User: The target is an anti-sigma factor antagonist from Streptosporangiaceae.

Target sequence: MRVIHRGHCSVLEVGGHLDFITAPTLTDHIDTLWEPSAGPRLVLELSQLTFYDSTALGVLAHTLQRVQATPTSRLLLAGVPDGLRHLLERTGLLAHFGLRDSTEQAVADLLSA

Starting antibody Fv, with heavy (HC) and light (LC) chains each numbered sequentially: VH: QVQLVQSGAEVKKPGSSVKVSCKASGGSMLDYTYHWVRQAPGQGLEWMGEINLEVAYTDYNQRFKGRVTITADESTSTAYMELSSLRSEDTAVYYCARRNTKSDDSAIDIWGQGTLVTVSS VL: DIVMTQTPLSLSVTPGQPASISCRSSQSLLSGDGKNALHWYLQKPGQSPQLLIYEASNRFSGVPDRFSGSGSGTDFTLKISRVEAEDVGVYYCMQDYSAPITFGQGTKLEIK

Predicted complex (target, then binder):
Amino acid sequence: MRVIHRGHCSVLEVGGHLDFITAPTLTDHIDTLWEPSAGPRLVLELSQLTFYDSTALGVLAHTLQRVQATPTSRLLLAGVPDGLRHLLERTGLLAHFGLRDSTEQAVADLLSA
Amino acid sequence: QVQLVQSGAEVKKPGSSVKVSCKASGGSMLDYTYHWVRQAPGQGLEWMGEINLEVAYTDYNQRFKGRVTITADESTSTAYMELSSLRSEDTAVYYCARRNTKSDDSAIDIWGQGTLVTVSS
Amino acid sequence: DIVMTQTPLSLSVTPGQPASISCRSSQSLLSGDGKNALHWYLQKPGQSPQLLIYEASNRFSGVPDRFSGSGSGTDFTLKISRVEAEDVGVYYCMQDYSAPITFGQGTKLEIK
């Protein structure tokens, strides 16, 4: 997992597995970005994910609820793999996320807000 | 047949609260999202919010934020919607509805019979 | 919020004649998997809404084949090839592409 700063946006790149074993690491990275009283402008870059399960859905749902609780925070998902997009859609979560095809589109939209 | 059975009509005074129940027959609540939609007399449909028990997620239409609470009790297969600080413009029929999260080709497809809430002094 | 605009808002049809209802969204409802998050509902007088068409063009189980849906992106159409008396009520398009879920204003279908 890798954090890249692009102006006032944070990009968190998540690759490989997102499951029971790796979810705490993602949660810890996300928690450090929420240290300011105002929530972050966050892009989760997911194009390098090769495995994800129900734990991944739980982390994404929790992150989404934090964003919804913080008026100034923003969250976009970039490069969501087709299988994960399908799982988000089937569970009804997809409609609550902002999705972009690429990190560059996501950063551009967050910086222009 | 699967049904969503709602609690009966209510008459409420302005400033009070109402809690409408929606009991699902058949299946696990974990397999569905539950939605609340209202319809004022002679008006269209307005989505109020949803609950997904499987992933512990709730969301609300911003128009109702702070006044609406959606909960569910898996053990009784019952979803609830509570609307506080009632006003006359909250007079409406309140529907629960659900969407299957275990089917690839699903939309909100089963609706309760509706609960009329009348707010008058 | 995605604004859903239906036209016409009212429609009076002779039995046996076709009917067409348009729904336009303020932004695309086409997901990356090629599915449109646009659904059609009928609310008959005194009843709850019932699903007719899901994902723009798929008839729900038990819906007569005289109902069809088409369109993609921002422009969608519901067609009834031959209107019957049981088709009276209010037709709504609905999007679940992005929360909040929003409905069109409704199109009231009457028999003349």

Advisor: All structures and binding outcomes here are computed predictions, not measurements.

User: What does HC S103→V do?

Advisor: It is predicted to strengthen binding, so this design becomes the template. Serine and valine both only graze target R90 from CDR-H3, and HC R99 loses a hydrogen bond to the backbone of target E89. These contacts do not explain the gain.

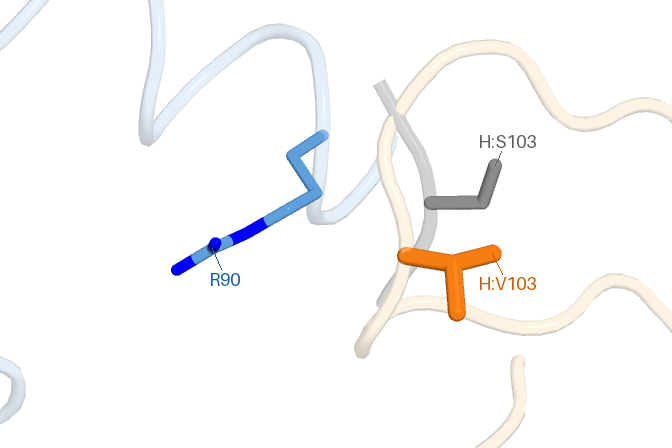
HC S103→V beside target R90, with the old side chain gray, the new one orange and the target blue. Here and below, any dashes link polar atoms that lie close in one sampled model; only those that persist from model to model count as bonds in the text.

User: How about LC Y97→I?

Advisor: The swap is predicted to be tolerated, with no gain, and the template keeps tyrosine. Either side chain at this CDR-L3 position only brushes target A95, which suggests the aromatic ring contributes little to the interface.

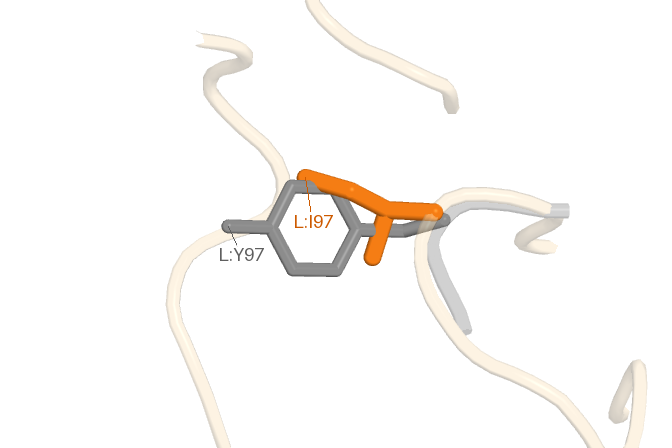
Close-up of LC Y97→I.

User: And HC N100→D?

Advisor: The predicted effect is neutral, so asparagine stays. This CDR-H3 residue has marginal contact with target R90 in both forms, and the added negative charge makes no salt bridge to it. Elsewhere, LC E55 comes near the similarly charged target E89.

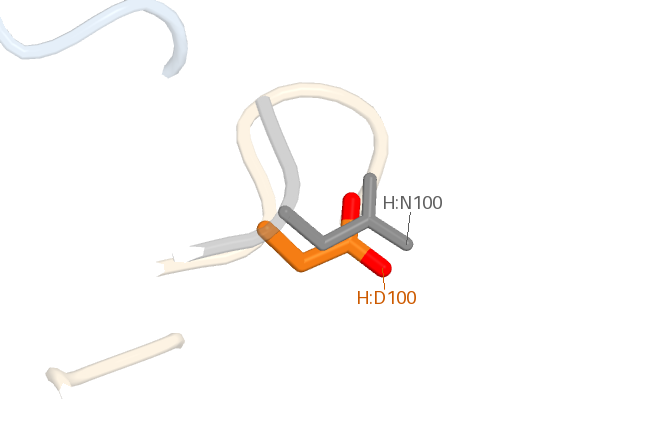
Close-up of HC N100→D.

User: What happens with HC Y57→L?

Advisor: Predicted binding is about the same, and the template stands. In CDR-H2, tyrosine lies against target A61, L64, Q65, Q68, L93 and H96, and hydrogen-bonds to Q68 and H96. Leucine gives up both bonds and the packing with L64 and Q68, while HC R99 regains its bond to the target E89 backbone. The tyrosine's hydrogen bonds may therefore bring little net benefit.

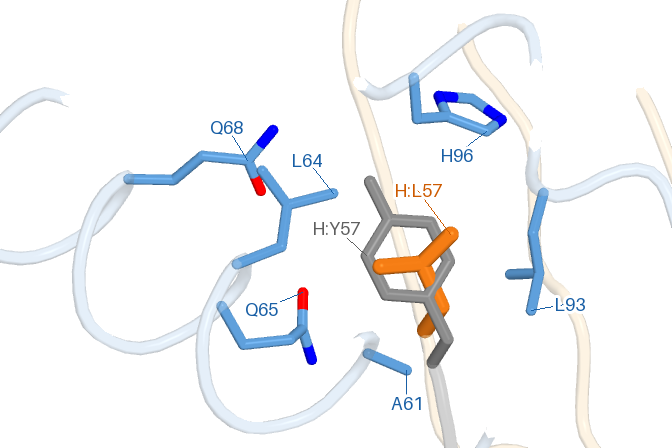
HC Y57→L among target A61, L64, Q65, Q68, L93 and H96.

User: What about LC G32→K?

Advisor: This design is predicted to bind more tightly and becomes the template, with HC V103 retained. Glycine in CDR-L1 hardly reaches target R85. Lysine rests against R85 and forms a salt bridge with D101, in a target loop. Its long, positively tipped side chain probably helps by supplying both reach and a complementary charge.

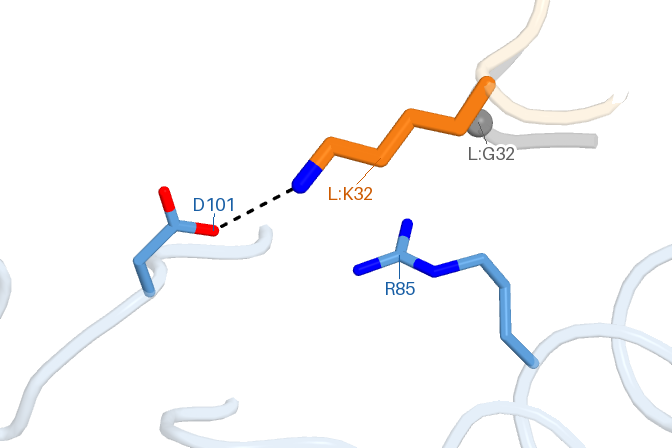
LC G32→K with target R85 and D101.

User: How does LC N36→S fare?

Advisor: It is predicted to leave binding essentially unchanged and is not carried forward. Neither asparagine nor serine makes a lasting contact with the target from this CDR-L1 position, so shortening the side chain likely changes little at the interface.

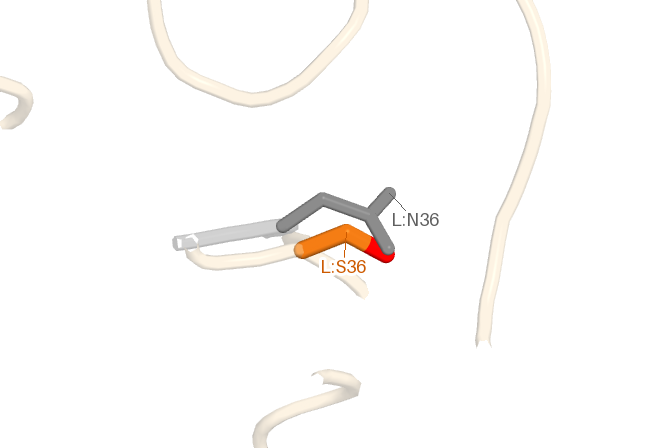
Close-up of LC N36→S.

User: And LC A99→S?

Advisor: That swap is predicted to weaken binding, so alanine stays. Both residues, in CDR-L3, make a backbone-to-backbone hydrogen bond with target A95 and sit against target H96. The contacts thus offer no explanation, though moving a hydroxyl out of water without giving it a new partner could be costly.

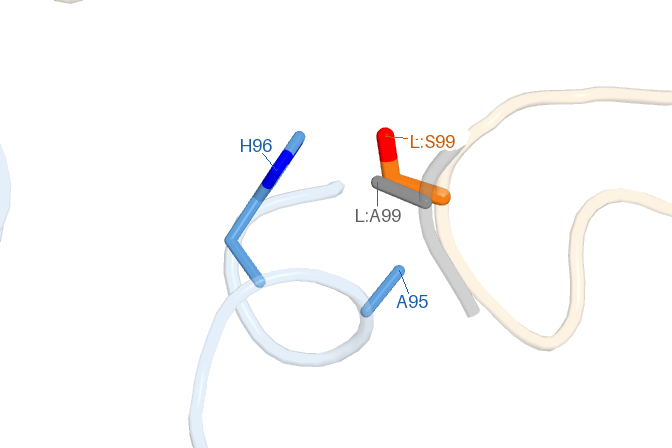
LC A99→S beside target A95 and H96.

User: What does HC T101→W do?

Advisor: It is predicted to be severely damaging, and the template keeps threonine. In CDR-H3, threonine nestles against target T91. With tryptophan, the model yields no reliable binding arrangement, so there are no new contacts to interpret. The double ring may simply be too bulky for this spot.

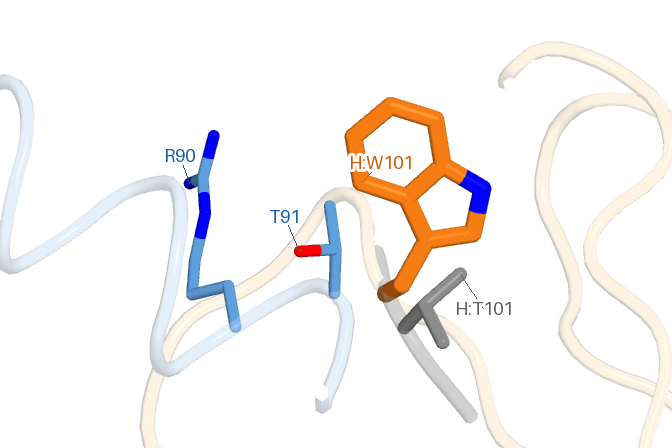
HC T101→W with target R90 and T91.

User: How about LC S98→V?

Advisor: The predicted effect is negligible, leaving the template as it is. Serine and valine each just skim target A95 from CDR-L3, probably too lightly for a more hydrophobic side chain to matter.

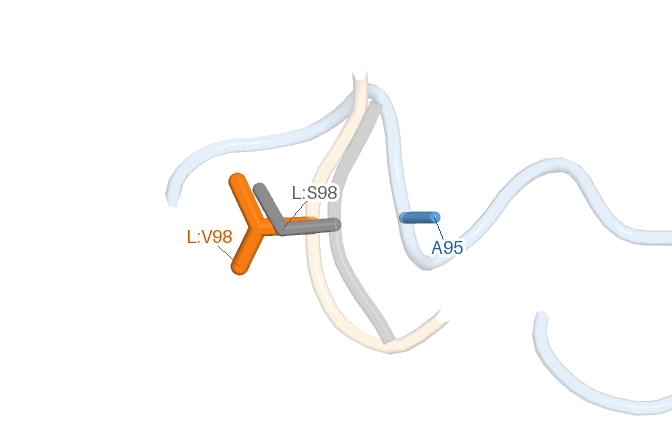
LC S98→V near target A95.

User: What happens with HC Y57→F?

Advisor: It is predicted to strengthen binding greatly, and it joins HC V103 and LC K32 in the template. Removing the hydroxyl removes the hydrogen bonds to target Q68 and H96, and the side chain no longer packs with Q65 or Q68. The ring still presses against target A61, L64, L93 and H96.

A plausible reading is that this largely hydrophobic patch suits an aromatic ring, while burying the hydroxyl costs more than its bonds repay. That also fits leucine's neutral result, since leucine sheds the hydroxyl but loses the ring and the L64 contact too.

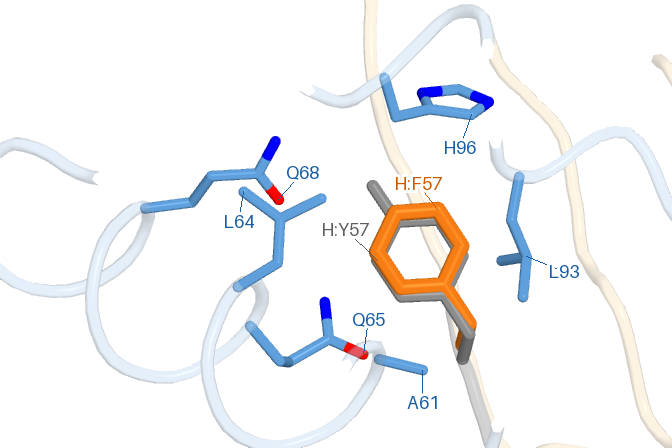
HC Y57→F among target A61, L64, Q65, Q68, L93 and H96.

User: And HC R99→Q?

Advisor: The predicted effect is strongly negative, so arginine remains. From CDR-H3 it hydrogen-bonds to the backbone of target E89 and R90, whereas glutamine holds no stable contact. HC V55 also loses its packing with target A61, and HC D59 its bond to target Q68. New bonds from HC T33 to the target T91 backbone and from the HC A56 backbone to target Q65 do not appear to compensate. Glutamine probably lacks the length and charge to engage the carbonyls near the end of this helix.

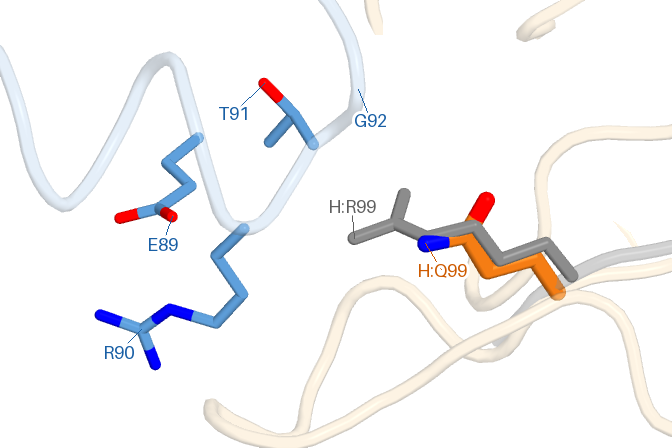
HC R99→Q with target E89, R90, T91 and G92.

User: What about HC V55→I?

Advisor: This design is predicted to bind more weakly, and valine is kept. In CDR-H2, valine fits against target L57, G58, A61 and L93, but isoleucine retains only L93. HC N52 loses its hydrogen bond to the target T91 backbone, while the HC A56 backbone gains one to target Q65. One extra carbon seems enough to shift the loop out of a snug fit.

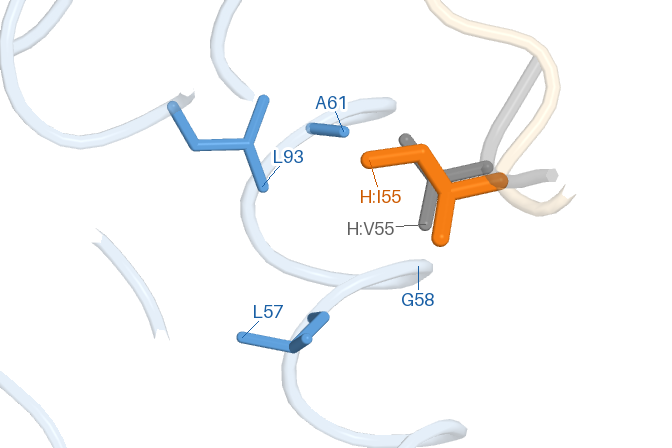
HC V55→I with target L57, G58, A61 and L93.

User: How does HC R99→G fare?

Advisor: It is predicted to weaken binding sharply, so the template is unchanged. Glycine loses the bonds to the backbone of target E89 and R90, and HC V55 again leaves target A61. The HC T33 and A56 bonds seen with glutamine reappear, along with one from the HC T101 backbone to target R90. Together, the two swaps suggest that scattered new hydrogen bonds cannot replace the arginine's anchoring.

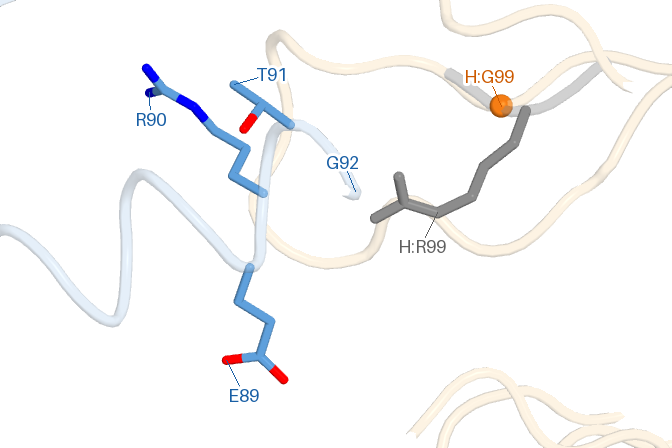
HC R99→G with target E89, R90, T91 and G92.

User: And HC N100→T?

Advisor: It is predicted to be tolerated without improving binding, so asparagine stays. Like asparagine and aspartate, threonine scarcely meets target R90, consistent with a peripheral position.

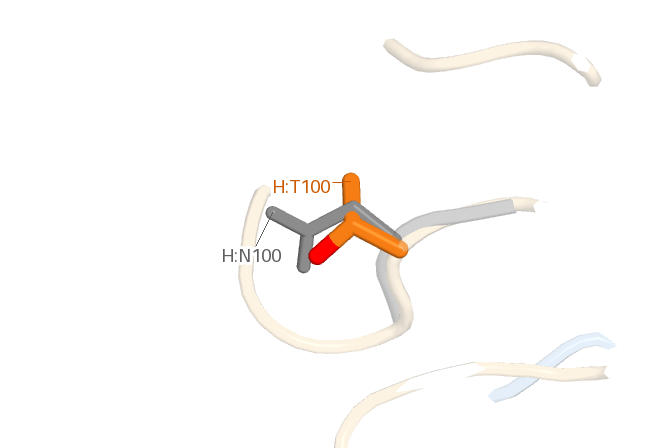
Close-up of HC N100→T.

User: Which design is best overall?

Advisor: The one combining HC S103→V, HC Y57→F and LC G32→K. It is predicted to bind far more tightly than the start, and its interface is modelled with confidence.

Final sequence: VH: QVQLVQSGAEVKKPGSSVKVSCKASGGSMLDYTYHWVRQAPGQGLEWMGEINLEVAFTDYNQRFKGRVTITADESTSTAYMELSSLRSEDTAVYYCARRNTKVDDSAIDIWGQGTLVTVSS VL: DIVMTQTPLSLSVTPGQPASISCRSSQSLLSKDGKNALHWYLQKPGQSPQLLIYEASNRFSGVPDRFSGSGSGTDFTLKISRVEAEDVGVYYCMQDYSAPITFGQGTKLEIK

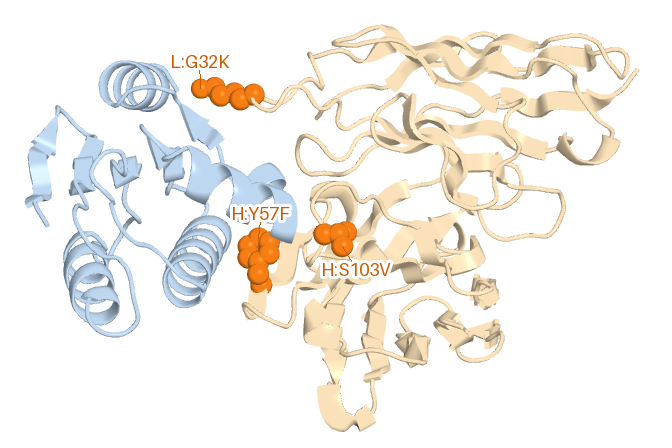
The whole final complex, with the target pale blue, the binder pale orange and side chains that differ from the start as orange spheres.

User: What does this target want from a binder?

Advisor: The predictions favor closely fitted hydrophobic groups in CDR-H2: a compact valine at HC 55 and a ring without a hydroxyl at HC 57, covering the patch around target A61 and L93. Polar neighbors surround them, though no swap tests these: HC E50 and D59 bond to target H96, HC N52 to the target T91 backbone, and HC T58 to target Q65.

In CDR-H3, they favor arginine at HC 99 for the backbone of target E89 and R90, a small threonine at HC 101 and, for unclear reasons, valine at HC 103. On the light chain, they favor lysine at LC 32, reaching target D101, and alanine at LC 99. Salt bridges from HC D104 to target R90 and LC D33 to target R85 also appear in the final model.

The predictions argue against replacing HC R99, adding bulk at HC 55 or 101, or placing a hydroxyl at HC 57 or LC 99.